# Nanobody replacements against a Treponema acyl carrier protein

The target was an acyl carrier protein from an uncultured Treponema species.

Target sequence: MEEKVLEILKSVLEDDSVNTETSQENNSNWDSLRQLNLVVELESEFGVAFEPDEMSSMTSVSKIIELLNSKTTIKCIKGAQIS

Starting nanobody, numbered sequentially rather than by antibody convention: QVQLQESGGGLVQAGGSLRLSCAASGRTDLLKIMGWFRQAPGKEREFVAAVIESNGRPYNADSVKGRFTISRDNAKNTVSLQMNSLKPEDTAVYYCAALARKYTRYGTDRYWGQGTQVTVSS

Computed backbone of the complex, before any changes:
Amino acid sequence: MEEKVLEILKSVLEDDSVNTETSQENNSNWDSLRQLNLVVELESEFGVAFEPDEMSSMTSVSKIIELLNSKTTIKCIKGAQIS
Amino acid sequence: QVQLQESGGGLVQAGGSLRLSCAASGRTDLLKIMGWFRQAPGKEREFVAAVIESNGRPYNADSVKGRFTISRDNAKNTVSLQMNSLKPEDTAVYYCAALARKYTRYGTDRYWGQGTQVTVSS
Repeated sequence: MEEKVLEILKSVLEDDSVNTETSQENNSNWDSLRQLNLVVELESEFGVAFEPDEMSSMTSVSKIIELLNSKTTIKCIKGAQIS
Repeated sequence: QVQLQESGGGLVQAGGSLRLSCAASGRTDLLKIMGWFRQAPGKEREFVAAVIESNGRPYNADSVKGRFTISRDNAKNTVSLQMNSLKPEDTAVYYCAALARKYTRYGTDRYWGQGTQVTVSS
């Protein structure tokens, strides 16, 4: 998961130096429009949907990874419970 | 290779409404996201609203939530910002902005319009 997230962020932000410490605050390419583009690409890649308040919190690589881990775990649990 | 043209700015009384429009031309087949920023005197440019071109999903800054509505017209490659319940603090130059696909898989180019003045008087 982390590798794919970094791959997407490097491409969306056009910055190969992106790492797990990269955030909206320390990367000038990471503005609000590129964040929306990032949300779209992450939703497509991981098969998830982000809520508006979740989208607002996706301001660092680490927060994005946390959120994706939470959503993919919850999605798997919900899928197993549905019969 | 995308050009953006704003229209609809002007002077309006507090509590009033304005509708801004932004028309895109050029390689509009590459558009991914269109939206609006604003810059008040002495302040940094701030995000106002955007819409994702592929599905029409809107996103608004908290400061304008419930008062401004962004919408798009796919056939005309136009986004509009309906601004209701305007306050003097909404006074700013409003800029249309867009992200368009470039040759790379996830890369985009950013484009700005020239800006349109919105002035809200009390």

All structures and binding outcomes here were predicted by computer, not measured.

## The CDR loops facing target residues 31 to 43

The first mutant combined alanine 50 to isoleucine with arginine 110 to lysine and was predicted to impair binding. Ala50 in CDR2 had grazed target Leu33 and Leu36, while Arg110 in CDR3 had paired with target Asp31 near the like-charged Arg34. The mutant could not be placed reliably, so its contacts were unknown.

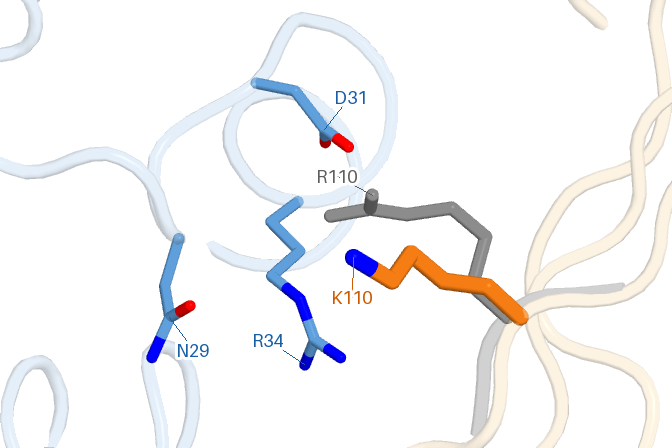
Arginine 110 to lysine, overlaid on the earlier pose near target Asp31 and Arg34, with the old side chain gray, the new one orange and the target blue. These views use one predicted model apiece and draw its polar contacts as dashes; the discussion ignores those that don't recur across predictions.

Isoleucine 33 to valine with alanine 50 to serine was also predicted to impair binding. Ile33 in CDR1 had rested against target Leu36 and Asn37. No dependable pose emerged, but a shorter side chain or a new hydroxyl might have suited this largely nonpolar patch poorly.

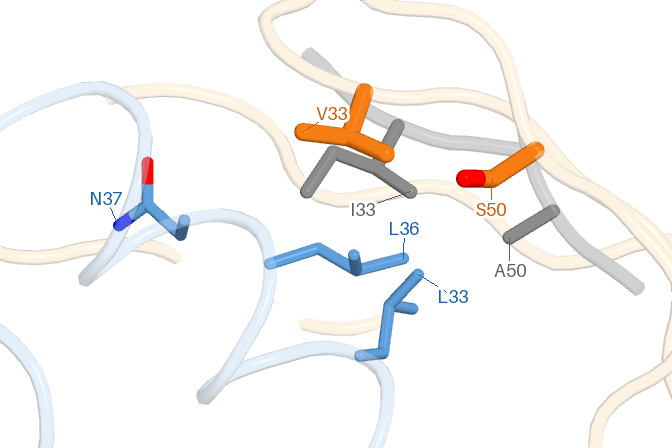
Isoleucine 33 to valine and alanine 50 to serine beside target Leu33, Leu36 and Asn37.

In CDR2, arginine 57 to valine with tyrosine 59 to alanine lowered predicted binding. The pair removed a salt bridge to target Glu43 and a ring lying against target Leu36, and the pose became uncertain.

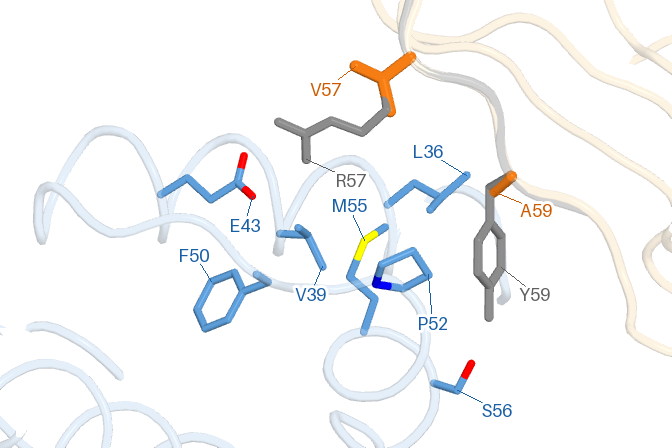
Arginine 57 to valine and tyrosine 59 to alanine, overlaid on the earlier pose near target Leu36 and Glu43.

Lysine 32 to glutamate with arginine 110 to tyrosine was predicted to impair binding. Lys32 in CDR1 had hydrogen-bonded to target Asn37 and paired with Glu41, which a glutamate would probably repel. Without a trustworthy pose, the cause remained open.

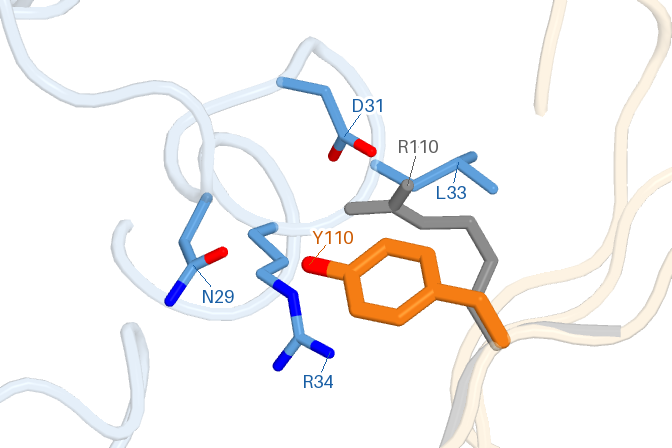
Arginine 110 to tyrosine, overlaid on the earlier pose near target Asp31 and Arg34.

Arginine 110 to glycine, alone, was predicted to improve binding, and this mutant became the current lead. The salt bridge to target Asp31 disappeared, as did the like charge beside Arg34, and glycine only brushed Leu33. The pose shifted: binder Ile33 traded target Asn37 for Val40, framework Phe37 and Phe47 reached target Ser32 and Met55 respectively, and binder Tyr59 left target Leu36. Shedding a bulky, charged side chain may have let the nanobody settle differently.

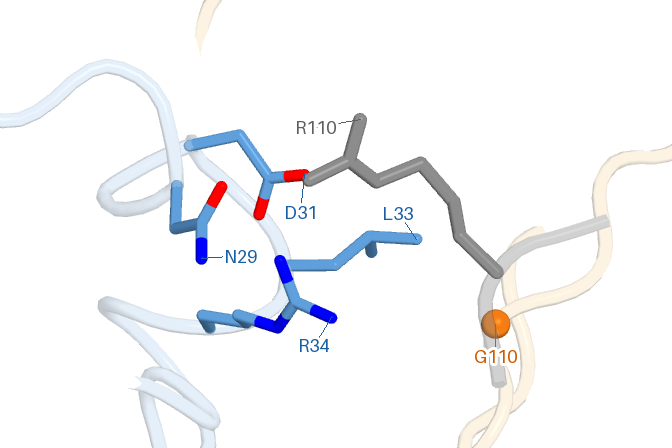
Arginine 110 to glycine near target Asp31, Leu33 and Arg34.

Isoleucine 33 to threonine with tyrosine 111 to proline was predicted to impair binding severely relative to the current lead. Binder Ile33 had covered target Leu36 and Val40, while Tyr111 in CDR3 had skimmed target Leu33. No reliable pose remained; lost nonpolar contact or a constrained backbone could have been responsible.

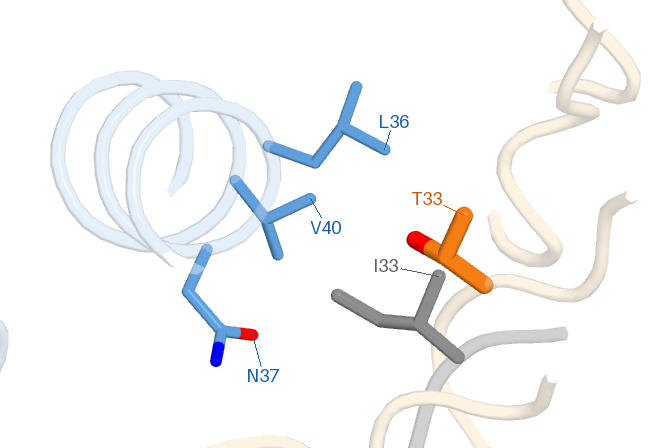
Isoleucine 33 to threonine near target Leu36, Asn37 and Val40.

Predicted binding fell with tyrosine 106 to arginine plus glycine 110 to serine. Tyr106 in CDR3 had nestled against target Ile8, Ser11 and Glu41, with backbone hydrogen bonds to Ser11 and Asn37. Arginine held no lasting contact, while serine brushed target Leu33 as glycine had, making the lost ring the likelier cause.

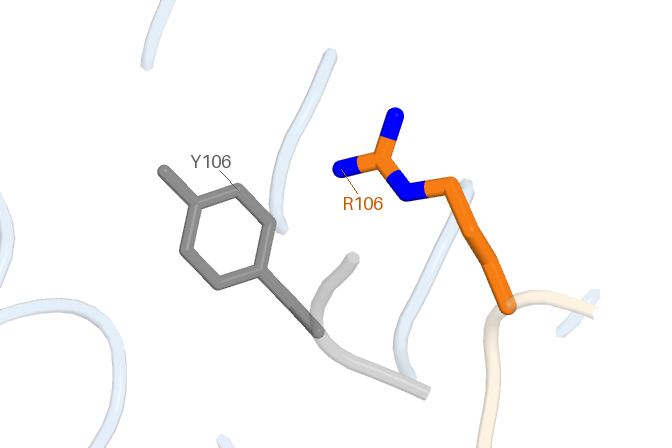
Tyrosine 106 to arginine, with the earlier binder overlaid on the new pose and no target residue close enough to draw.

Alanine 50 to valine, by itself, was predicted to impair binding sharply. Binder Ala50 sat against target Leu36 in the current lead, and valine left no credible pose. The site seemed to have little room beyond a methyl group.

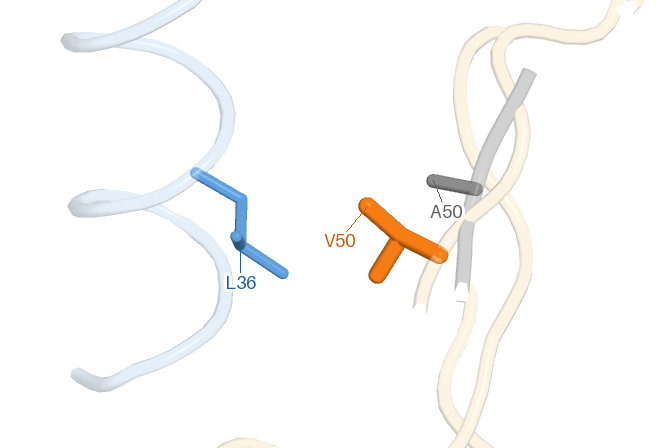
Alanine 50 to valine beside target Leu36.

Alanine 50 to methionine with leucine 99 to glutamate brought another large predicted loss and no dependable pose. Leu99 in CDR3 had lain against target Leu33, Leu36 and Asn37. Either crowding from methionine or a charge among the leucines might explain the result.

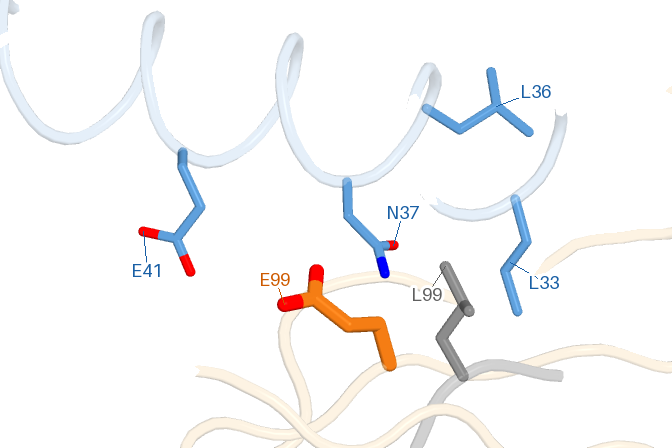
Leucine 99 to glutamate near target Leu33, Leu36 and Asn37.

## CDR3 along the target's first helix and adjoining loop

Arginine 105 to proline with glycine 107 to alanine was predicted to improve binding, and both were carried into the current lead. Binder Arg105 had sat near the like-charged target Lys4, whereas Pro105 made a backbone hydrogen bond to target Ser11. Gly107 had grazed target Ser11 and Asn37, whereas Ala107 leaned on Glu14. Less repulsion and a stiffer loop were both plausible contributors.

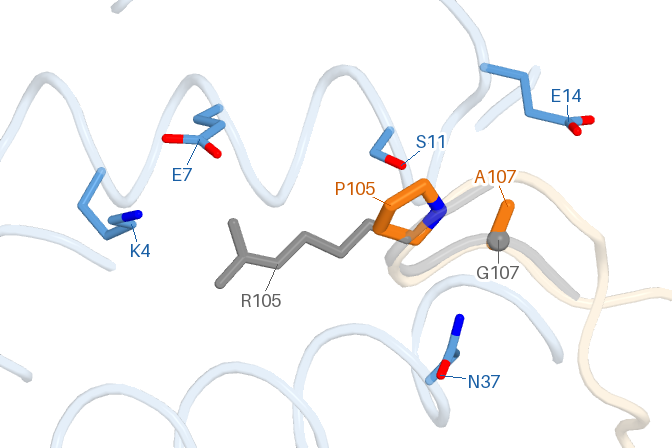
Arginine 105 to proline and glycine 107 to alanine near target Lys4, Ser11 and Glu14.

Alanine 100 to valine with threonine 104 to arginine raised predicted binding, and the current lead took on both. Binder position 100 had no stable target contact before or after. Thr104 had only brushed target Ser11, but Arg104 lay against it, hydrogen-bonded to it and formed a salt bridge with Asp16. Matching this acidic loop probably helped, although arginine was not tried alone and binder Asp109 now approached the like-charged target Glu14.

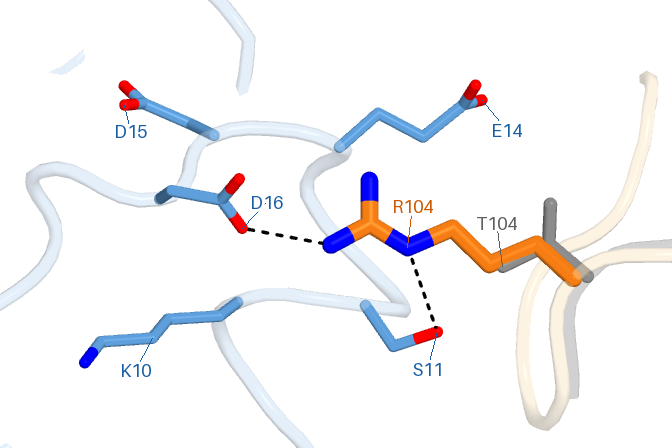
Threonine 104 to arginine near target Ser11, Glu14 and Asp16.

Proline 105 to threonine with tyrosine 106 to phenylalanine was predicted to impair binding greatly. Phe106 kept the ring contacts with target Ile8, Ser11 and Glu41, but Thr105 lacked proline's backbone bond to Ser11. Binder Arg104 also lost target Asp16, and binder Thr108 lost its hydrogen bond to target Asn37. The loop may have rearranged, through either replacement.

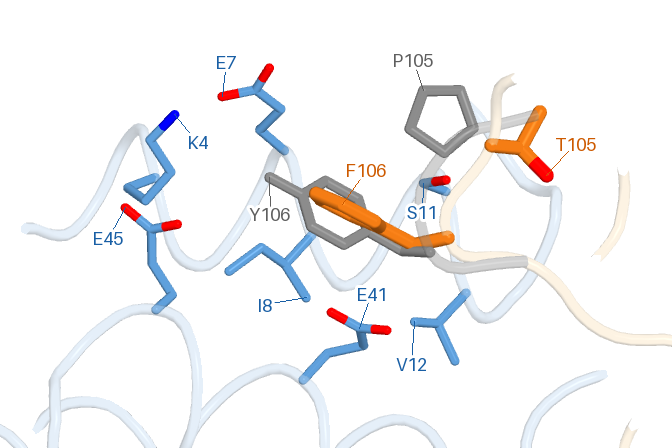
Proline 105 to threonine and tyrosine 106 to phenylalanine near target Ile8, Ser11 and Glu41.

With isoleucine 33 to threonine and arginine 104 to tyrosine, predicted binding dropped steeply. Thr33 made only glancing contact with target Leu36 and Val40, and Tyr104 kept none of arginine's links to target Ser11 and Asp16. Binder Ala107 also left target Glu14. Both a nonpolar and a charged anchor appeared weakened.

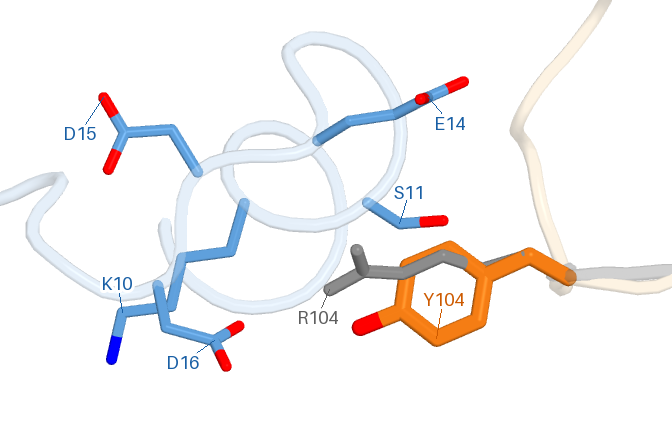
Arginine 104 to tyrosine near target Ser11 and Asp16.

## CDR2 around target Val40 and Glu43

Aspartate 29 to phenylalanine with isoleucine 52 to arginine left predicted binding about the same, and neither was kept. Position 29 in CDR1 had no consistent target contact in either form. Binder Arg52 rested against target Val40 as isoleucine had, perhaps through its hydrocarbon stem.

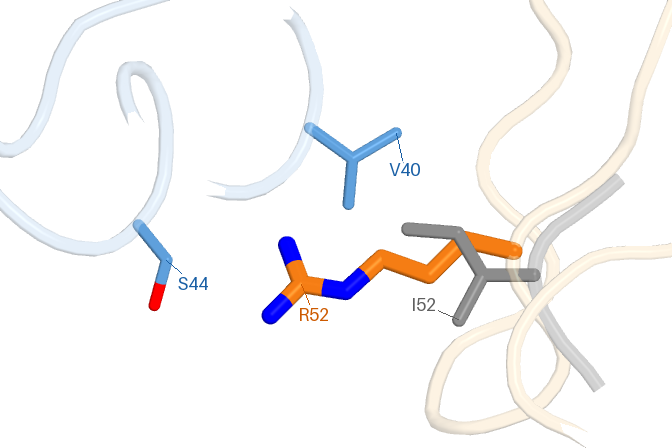
Isoleucine 52 to arginine near target Val40 and Ser44.

Tyrosine 59 to arginine with threonine 108 to aspartate was predicted to impair binding markedly. In the current lead, Tyr59 lay across target Val40, Glu43 and Met55 and hydrogen-bonded to Glu43. Arg59 instead formed a salt bridge with Glu43 and bonded to the backbone of target Phe50. In CDR3, Asp108 lost threonine's bond to target Asn37, and Arg104 parted from target Asp16. The new polar contacts apparently could not offset these losses.

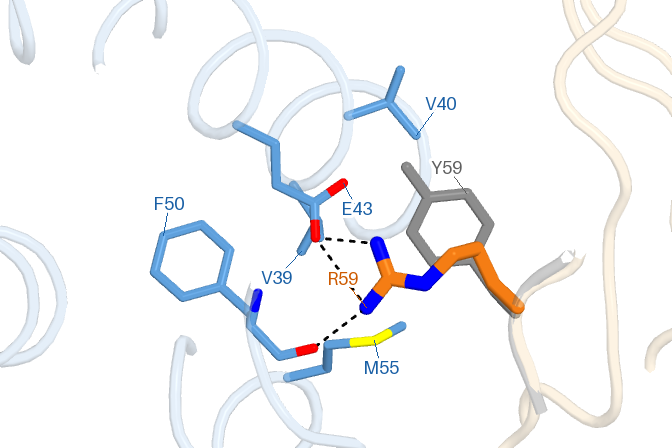
Tyrosine 59 to arginine near target Val40, Glu43, Phe50 and Met55.

Isoleucine 52 to arginine alone made little difference to predicted binding and was not adopted. It preserved the contact with target Val40 and added a hydrogen bond to Ser44, without evident benefit.

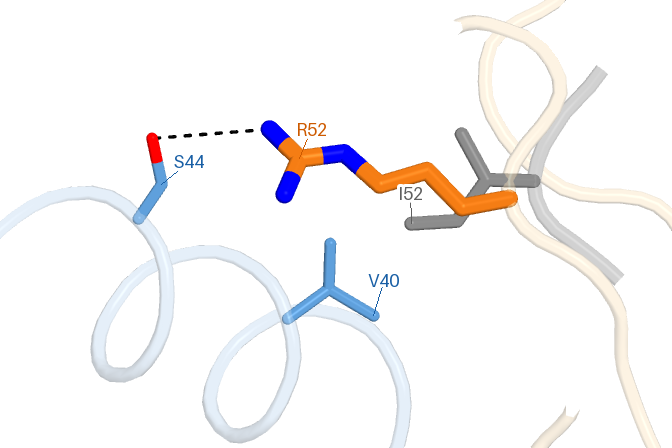
Isoleucine 52 to arginine, as a single replacement, beside target Val40 and Ser44.

## The whole interface

The best design carried Val100, Arg104, Pro105, Ala107 and Gly110, all in CDR3. It was predicted to bind far better than the starting nanobody, with moderate confidence in the modelled interface.

Final sequence: QVQLQESGGGLVQAGGSLRLSCAASGRTDLLKIMGWFRQAPGKEREFVAAVIESNGRPYNADSVKGRFTISRDNAKNTVSLQMNSLKPEDTAVYYCAALVRKYRPYATDGYWGQGTQVTVSS

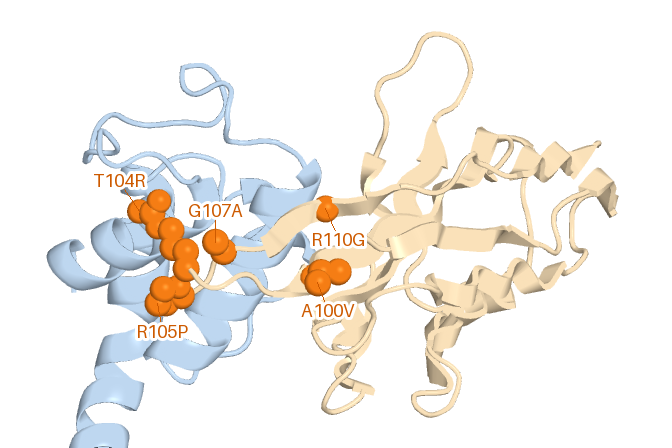
The final complex, with the target pale blue, the nanobody pale orange and the replaced side chains as orange spheres.

The predictions favored nonpolar cover over target Leu33, Leu36, Val40 and Met55, supplied by binder Ile33, Phe37, Phe47, Leu99 and Tyr59, with a small alanine at 50. Binder position 52 tolerated isoleucine or arginine. Around this core, positive side chains met target acids: Lys32 with Glu41, Arg57 with Glu43, Lys102 with Glu14 and Arg104 with Asp16.

In CDR3, the preferred arrangement had tyrosine at 106 against target Ile8 and Ser11, flanked by proline and alanine, with Thr108 bonding to target Asn37 and glycine at 110. The clearest things to avoid were valine at binder position 50 and arginine at 110, despite its salt bridge. Evidence from paired replacements also argued against polar residues at 33 or 99, losing the rings at 59 or 106, and positive charge near target Lys4.